Biochemist: A phenylalanine sits in the middle of a largely helical site on our target, a DUF7674 domain-containing protein from the Terrabacteria group.

The target sequence is MDWQEGDDTGSHTVYGDVFVPYLIDCVKQDRRSELSKAFGYIETMLRSGDAYAEEVMFFSVLESIAFTLSSKEGLCDMLGERSKEFLKEFL

The starting minibinder is SELYKKHAKELIAKANETLEMIEKGASKAEIFAKYLEVQALGKSHAKQFEREIARTKDPKEKEQLYKDAIAFMRLARSLYIGIVKRGR

Modelled complex:
Amino acid sequence: MDWQEGDDTGSHTVYGDVFVPYLIDCVKQDRRSELSKAFGYIETMLRSGDAYAEEVMFFSVLESIAFTLSSKEGLCDMLGERSKEFLKEFL
Amino acid sequence: SELYKKHAKELIAKANETLEMIEKGASKAEIFAKYLEVQALGKSHAKQFEREIARTKDPKEKEQLYKDAIAFMRLARSLYIGIVKRGR
Repeated sequence: MDWQEGDDTGSHTVYGDVFVPYLIDCVKQDRRSELSKAFGYIETMLRSGDAYAEEVMFFSVLESIAFTLSSKEGLCDMLGERSKEFLKEFL
Repeated sequence: SELYKKHAKELIAKANETLEMIEKGASKAEIFAKYLEVQALGKSHAKQFEREIARTKDPKEKEQLYKDAIAFMRLARSLYIGIVKRGR
């Protein structure tokens, strides 16, 4: 029941102020099950066909966590394919 | 739009400051700290777009603001990638 809303939650405030800190804490605590669920959500949003929602997900979430994910072995491998393509540009 | 032009100009200028530091051989720690400042400015600009979209009632103006916000996020991503690749 964590951070998943059904209404237009592509907001930079919601993702940047709530979702990203949650993800960073999951990385620090090595909560891989929670990370797997969150990465699935991110991948779903990147495949939504809504250009604004897709750009928000890249901009507010993936760009914000890229270096944190790269600091731990194996976490980037858990990302969906669209997410991995984006992060290649940042490695 | 004037908001896009203002935000784009500011973010490009900040990104160029970082690229100049890289060319002058700044330390990796200095480059990374400056890169984080560029990201923070971009996030501030994106939040300003969201506030303006929320205030705007005219559907045509709102649509243009969404288009400008998308263009801005794409510009920012391009600038960030440029910094990361050159700062390695």

How do they meet?

Structural biologist: The binder's second and third helices lie across that residue, Phe59. Around it, the target offers aromatic side chains, including His12, Tyr52, Phe67 and Phe90, and the acids Asp17, Glu55 and Glu63. Every structure and binding effect here comes from a computed model, and none is measured.

Biochemist: What does the binder gain or lose with p.Gln39Met/p.Lys47Leu/p.Ala69Ile/p.Arg74Leu?

Structural biologist: Predicted affinity falls sharply, and no reliable binding arrangement emerges. In the starting design, Gln39 hydrogen-bonds to the backbone of target Glu63, while Lys47 and Arg74 form salt bridges with target Asp17 and Glu55. Hydrophobic replacements cannot do that, a plausible cause, though no single mutation is isolated.

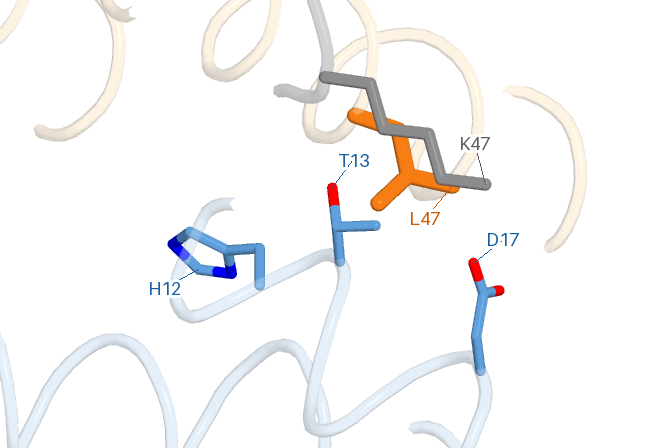
The p.Lys47Leu site near target His12, Thr13 and Asp17, with the old side chain gray, the new one orange and target residues blue. The close-ups each come from a single predicted structure, whose polar contacts are dashed; the discussion ignores those that don't recur across predictions.

Biochemist: From the start again, what about p.Glu50Tyr/p.Tyr66Leu/p.Arg74Lys/p.Tyr80Leu?

Structural biologist: That is predicted to be harmful, and the binder shifts position. Binder residue 50 loses target Ser11 and His12, residue 66 loses Tyr52, and residue 74 loses Glu55 despite staying positive. Leu80 keeps target Glu63 and Phe90 but misses Phe59. New contacts elsewhere apparently fail to compensate.

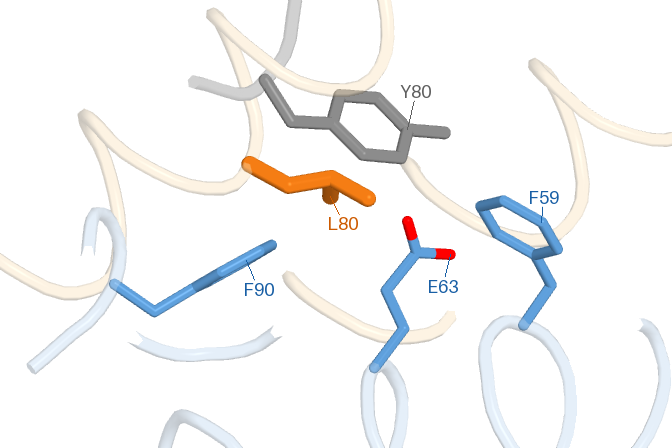
The p.Tyr80Leu site with target Phe59, Glu63 and Phe90.

Biochemist: And p.Gln39Arg/p.Gly42Ala/p.Ala54Ser/p.Gly87Ala?

Structural biologist: Predicted affinity rises, making this the best design so far. Where glutamine bonded to the target's Glu63 backbone, Arg39 forms a salt bridge with that residue's side chain and hydrogen-bonds to Ser64 and the Phe59 backbone. Ala42 rests a methyl group on target Phe59, which glycine only grazed. Binder Ser54 and Ala87 make no lasting contact, and Tyr80 slips off Phe59. Charge pairing and closer packing are likely contributors, but the credit is shared.

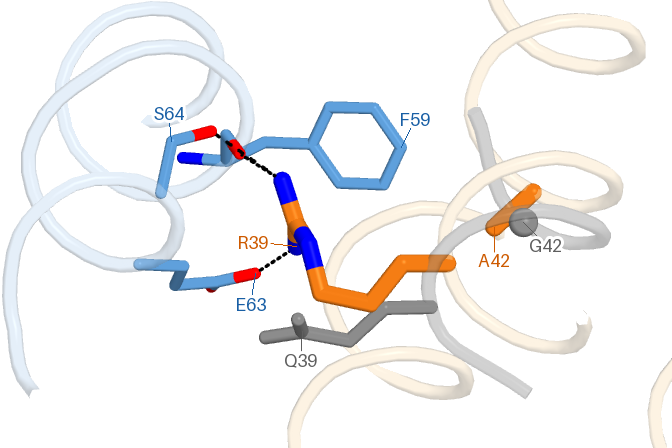
The p.Gln39Arg/p.Gly42Ala sites with target Phe59, Glu63 and Ser64.

Biochemist: With those carried forward, how does p.Ala42Glu/p.Lys43Ile/p.Met73Ile/p.Lys85Arg fare?

Structural biologist: It is predicted to be very harmful, leaving no trustworthy complex. Binder Met73 normally nestles among target Tyr52, Glu55, Val56 and Phe59, where shorter, branched isoleucine may fit poorly. Glu42 would also put a charge against Phe59. Either could matter, as could the two lysines, though they only brush the target.

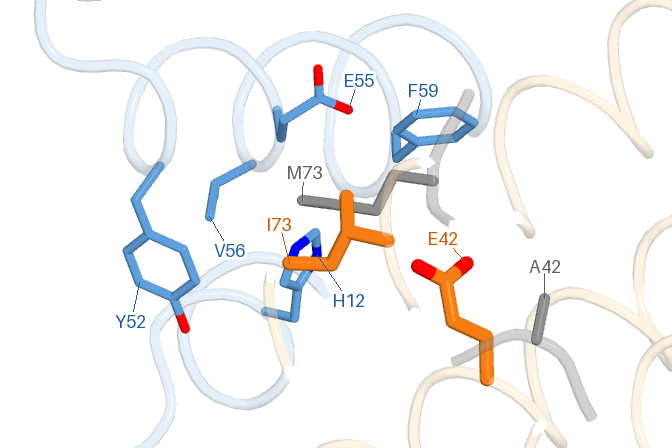
The p.Ala42Glu/p.Met73Ile sites with target Tyr52, Glu55, Val56 and Phe59.

Biochemist: What happens with p.Arg39Phe/p.Val84Asp?

Structural biologist: Predicted affinity falls steeply, and the model cannot place the binder with confidence. Phenylalanine cannot reproduce Arg39's salt bridge or hydrogen bonds, while aspartate brings a charge to where Val84 touches target Phe67. Both look mismatched, and their effects cannot be separated.

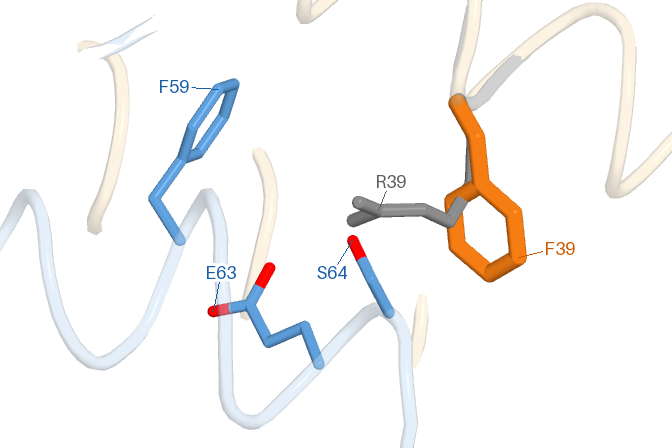
The p.Arg39Phe variant laid onto the earlier design's pose, with target Phe59, Glu63 and Ser64.

Biochemist: Suppose the only mutation is p.Ala46Arg.

Structural biologist: That alone is predicted to be severely harmful. Binder Ala46 sits against target His12 and Phe59, and with arginine no dependable pose remains. I infer that a long, charged side chain is poorly accommodated between these rings, even though the target carries acids nearby.

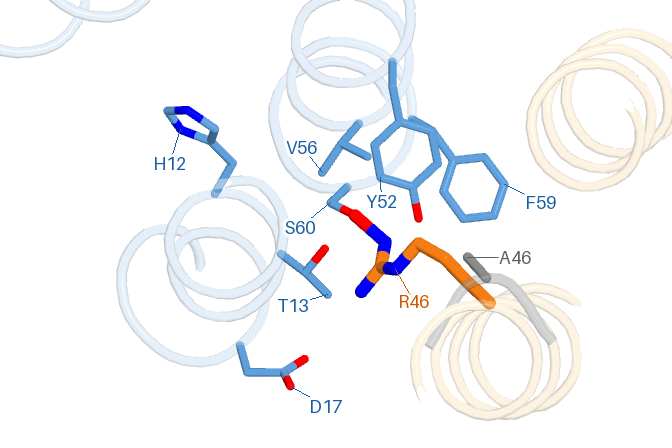
The p.Ala46Arg site amid target residues including His12, Tyr52, Val56 and Phe59.

Biochemist: How about p.Ile81Leu?

Structural biologist: Predicted affinity falls a long way, with no convincing docking. Binder Ile81 lies against target Glu89 and Phe90. Leucine is similarly hydrophobic but branches farther from the backbone, so shape may matter here. The contacts alone do not explain so large an effect.

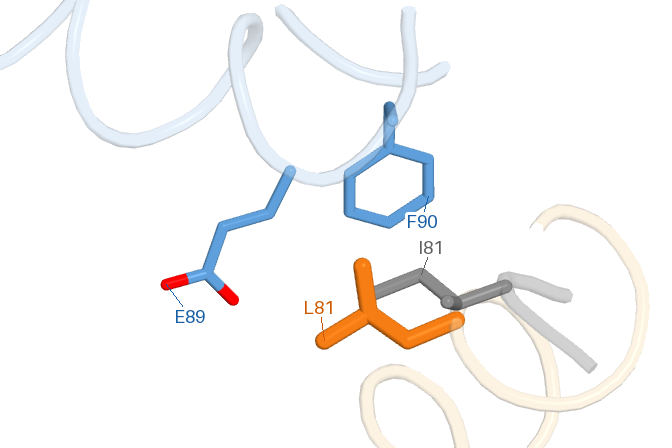
The p.Ile81Leu site with target Glu89 and Phe90.

Biochemist: And the step with p.Phe32Leu/p.Ile81Val?

Structural biologist: It is predicted to be harmful, though the complex holds together. Val81, branched like isoleucine but smaller, retains target Phe90 and loses Glu89. Leu32 no longer reaches target Phe67, and binder Tyr35 loses that ring too. Thinner packing at either site could be responsible.

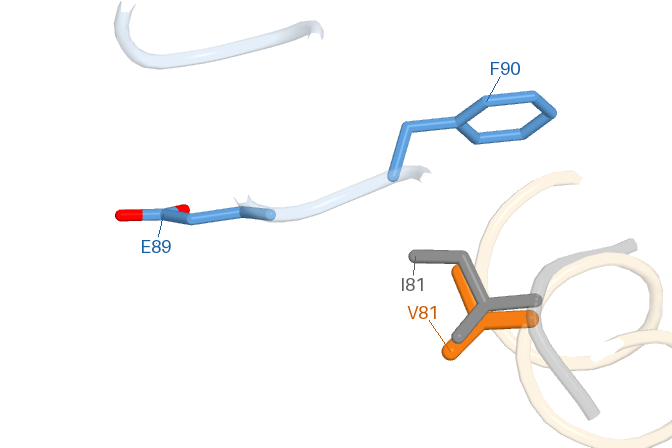
The p.Ile81Val site with target Glu89 and Phe90.

Biochemist: What comes of p.Phe32Gln/p.Tyr35Phe/p.Lys47Arg/p.Met73Ile?

Structural biologist: A large fall in predicted affinity, and no credible pose. These mutations alter both binder rings on target Phe67, the lysine paired with target Asp17, and the central methionine. Isoleucine at 73 again accompanies a major loss, but other mutations come with it both times, so it remains only a suspect.

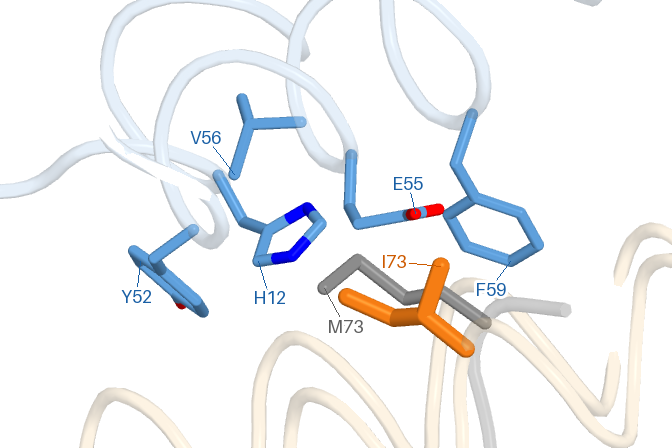
The p.Met73Ile site with target Tyr52, Glu55, Val56 and Phe59.

Biochemist: Where does p.Arg55Lys/p.Arg77Trp lead?

Structural biologist: The pair is predicted to be highly harmful, and the binder's placement becomes uncertain. Binder Arg77 bridges target Glu55 and Glu63 while lying against Phe58 and Phe86. Tryptophan could offer packing, but it is bulky and cannot pair with acids. Binder Arg55 forms a salt bridge with target Glu5, which lysine might or might not preserve.

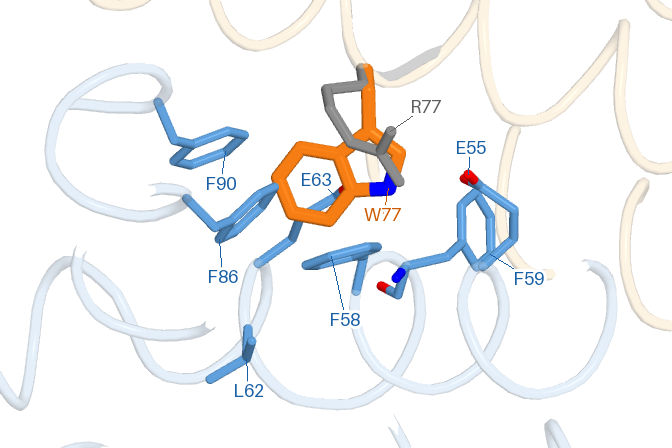
The p.Arg77Trp variant laid onto the earlier design's pose, with target Glu55, Phe58, Glu63 and Phe86.

Biochemist: What does p.Glu50Gln do by itself?

Structural biologist: Predicted affinity falls drastically, and no well-defined complex survives. Binder Glu50 accepts hydrogen bonds from the backbone of target Ser11 and His12, and also bonds to Tyr52. Glutamine is nearly the same size, but removes the charge and swaps an accepting oxygen for a donor group. This spot probably favors a carboxylate.

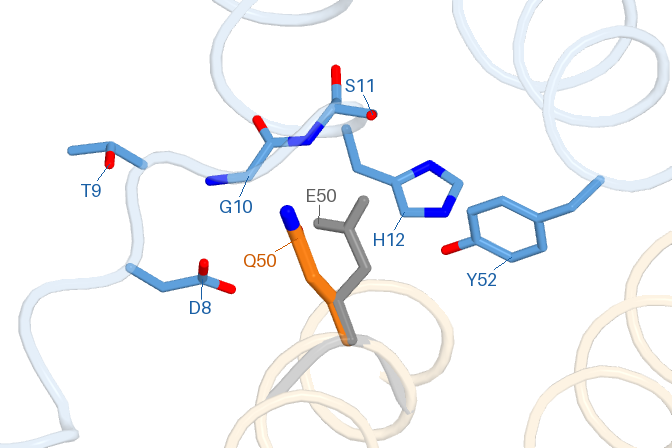
The p.Glu50Gln variant laid onto the earlier design's pose, with target Gly10, Ser11, His12 and Tyr52.

Biochemist: How does p.Ala42Leu/p.Arg55Val compare?

Structural biologist: It is predicted to be strongly harmful. Leu42 still touches target Phe59, but Val55 gives up the salt bridge to target Glu5. Binder Arg39 loses its bond to Ser64, and binder Tyr35 moves from Phe67 toward Glu63 and Phe90. The larger leucine may disturb its neighbors, or the lost charge pair may matter.

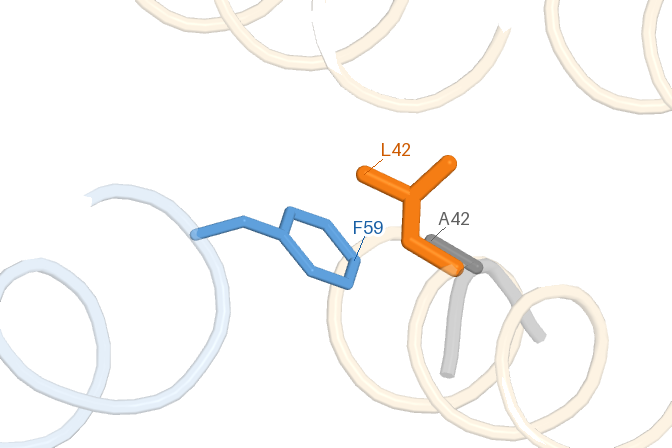
The p.Ala42Leu site with target Phe59.

Biochemist: What about p.Phe32Ile/p.Arg39Lys/p.Arg55Tyr/p.Val84Asp?

Structural biologist: Predicted affinity falls heavily, without a reliable pose. Binder positions 32 and 84 both face target Phe67, and one loses its ring while the other gains a charge. Lys39 stays positive but lacks arginine's spread of hydrogen-bond donors, and Tyr55 cannot form the salt bridge to target Glu5. The blame cannot be divided.

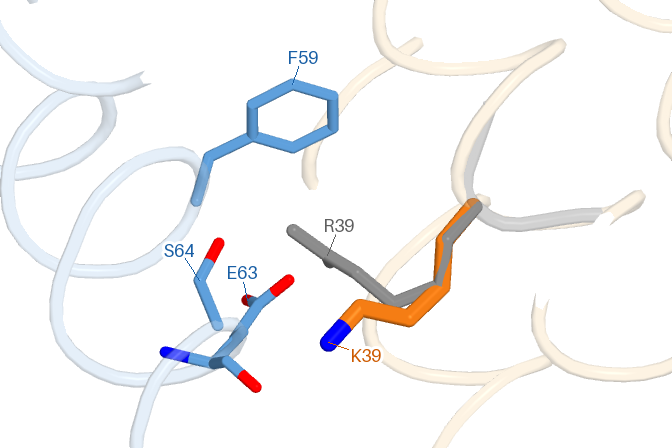
The p.Arg39Lys variant laid onto the earlier design's pose, with target Phe59, Glu63 and Ser64.

Biochemist: And p.Ala69Tyr?

Structural biologist: This mutation is predicted to be very harmful. Binder residue 69 touches target Tyr52 both before and after. However, binder Glu50 loses its bonds to Tyr52 and the Ser11 backbone, turning to Thr13 instead. The added ring may crowd this corner, though the contacts only partly explain the loss.

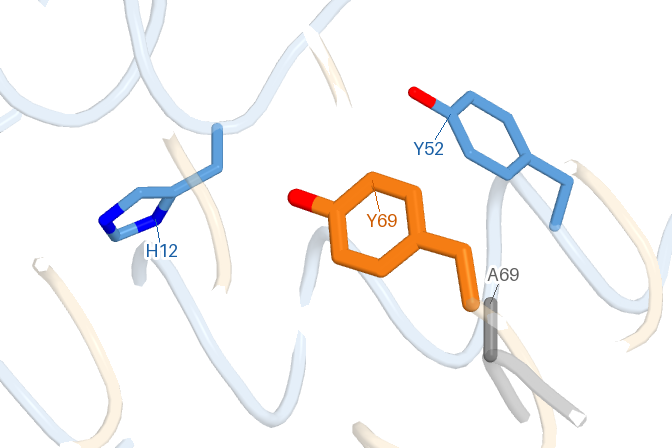
The p.Ala69Tyr site with target His12 and Tyr52.

Biochemist: What follows from p.Ala46Met/p.Tyr80Phe?

Structural biologist: The pair is predicted to be helpful and becomes the best design so far. Met46 keeps alanine's contacts with target His12 and Phe59 and extends to Tyr52. Phe80, lacking tyrosine's hydroxyl, regains target Phe59 while keeping Glu63 and Phe90. Binder Lys43 also engages His12. Fuller hydrophobic packing is a reasonable explanation, with neither mutation isolated. Since methionine fits at 46, arginine's trouble there probably involves its charged, broad tip more than length alone.

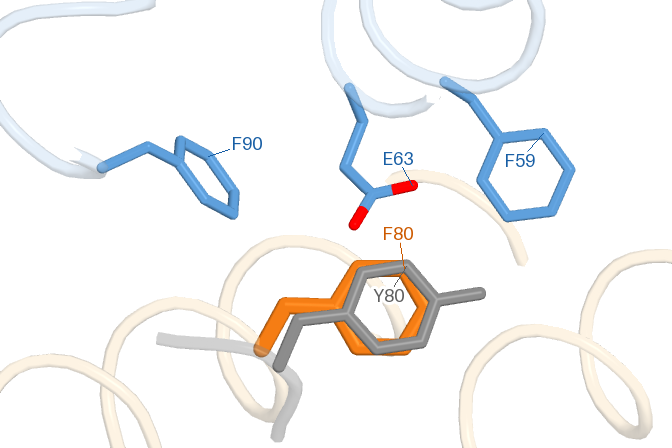
The p.Tyr80Phe site with target Phe59, Glu63 and Phe90.

Biochemist: Building on that, what does p.Ser54Ala do?

Structural biologist: Predicted affinity rises, so the original alanine returns and is kept. Binder Ser54 only skims target Asp8, and alanine makes no persistent contact. Elsewhere, binder Arg77 regains target Glu63 and Val84 meets Phe67 and Leu91, while Phe80 leaves Glu63. Alanine's preference for helices may help, but direct contacts do not explain the gain.

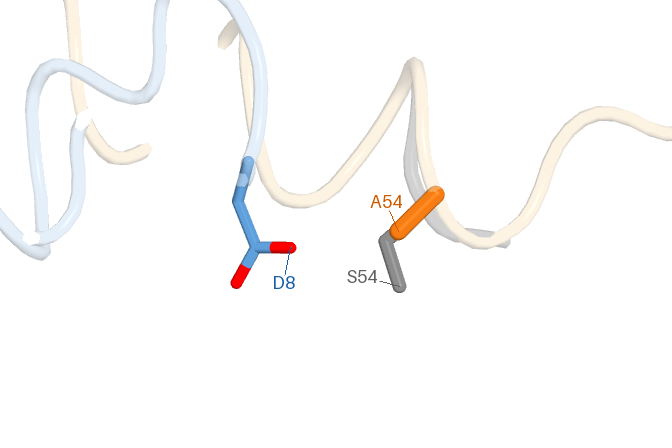
The p.Ser54Ala site with target Asp8.

Biochemist: Which design comes out best overall?

Structural biologist: That one, carrying p.Gln39Arg/p.Gly42Ala/p.Ala46Met/p.Tyr80Phe/p.Gly87Ala relative to the start. Its predicted affinity is far higher, and its interface is modelled with confidence.

Its sequence is SELYKKHAKELIAKANETLEMIEKGASKAEIFAKYLEVRALAKSHMKQFEREIARTKDPKEKEQLYKDAIAFMRLARSLFIGIVKRAR

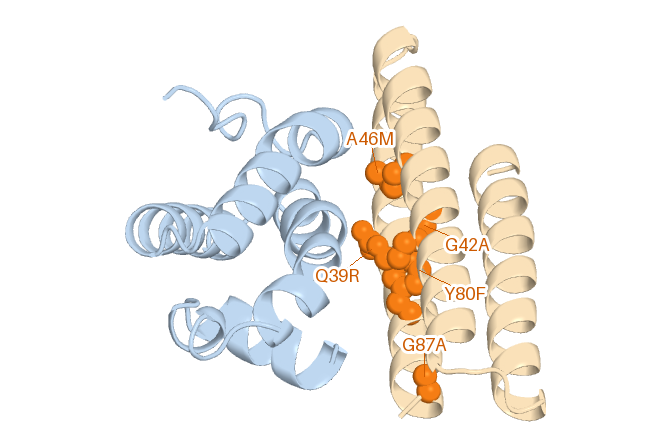
The whole final complex, with the target pale blue, the binder pale orange and side chains that differ from the start as orange spheres.

Biochemist: So what does this target want from a binder?

Structural biologist: The predictions favor a closely fitted hydrophobic center around target Phe59: small alanines at binder positions 42 and 76, flexible methionines at 46 and 73, and phenylalanine at 80. On one flank, binder Phe32, Tyr35 and Val84 cover target Phe67, and Ile81 meets Phe90. On the other, binder Tyr66 and Ile70 rest on target Tyr52.

Around that center, they favor positive side chains facing the target's acids: Arg39 at Glu63, Lys47 at Asp17, Arg74 at Glu55, and Arg77 between Glu55 and Glu63. Binder Glu50 supplies a carboxylate for the target backbone around His12, and alanine is preferred to serine at binder position 54.

The clearest things to avoid, each predicted to be harmful alone, are arginine at binder position 46, glutamine at 50, tyrosine at 69 and leucine at 81. Combined mutations also caution, less decisively, against removing salt bridges or placing acids against the target's aromatic rings.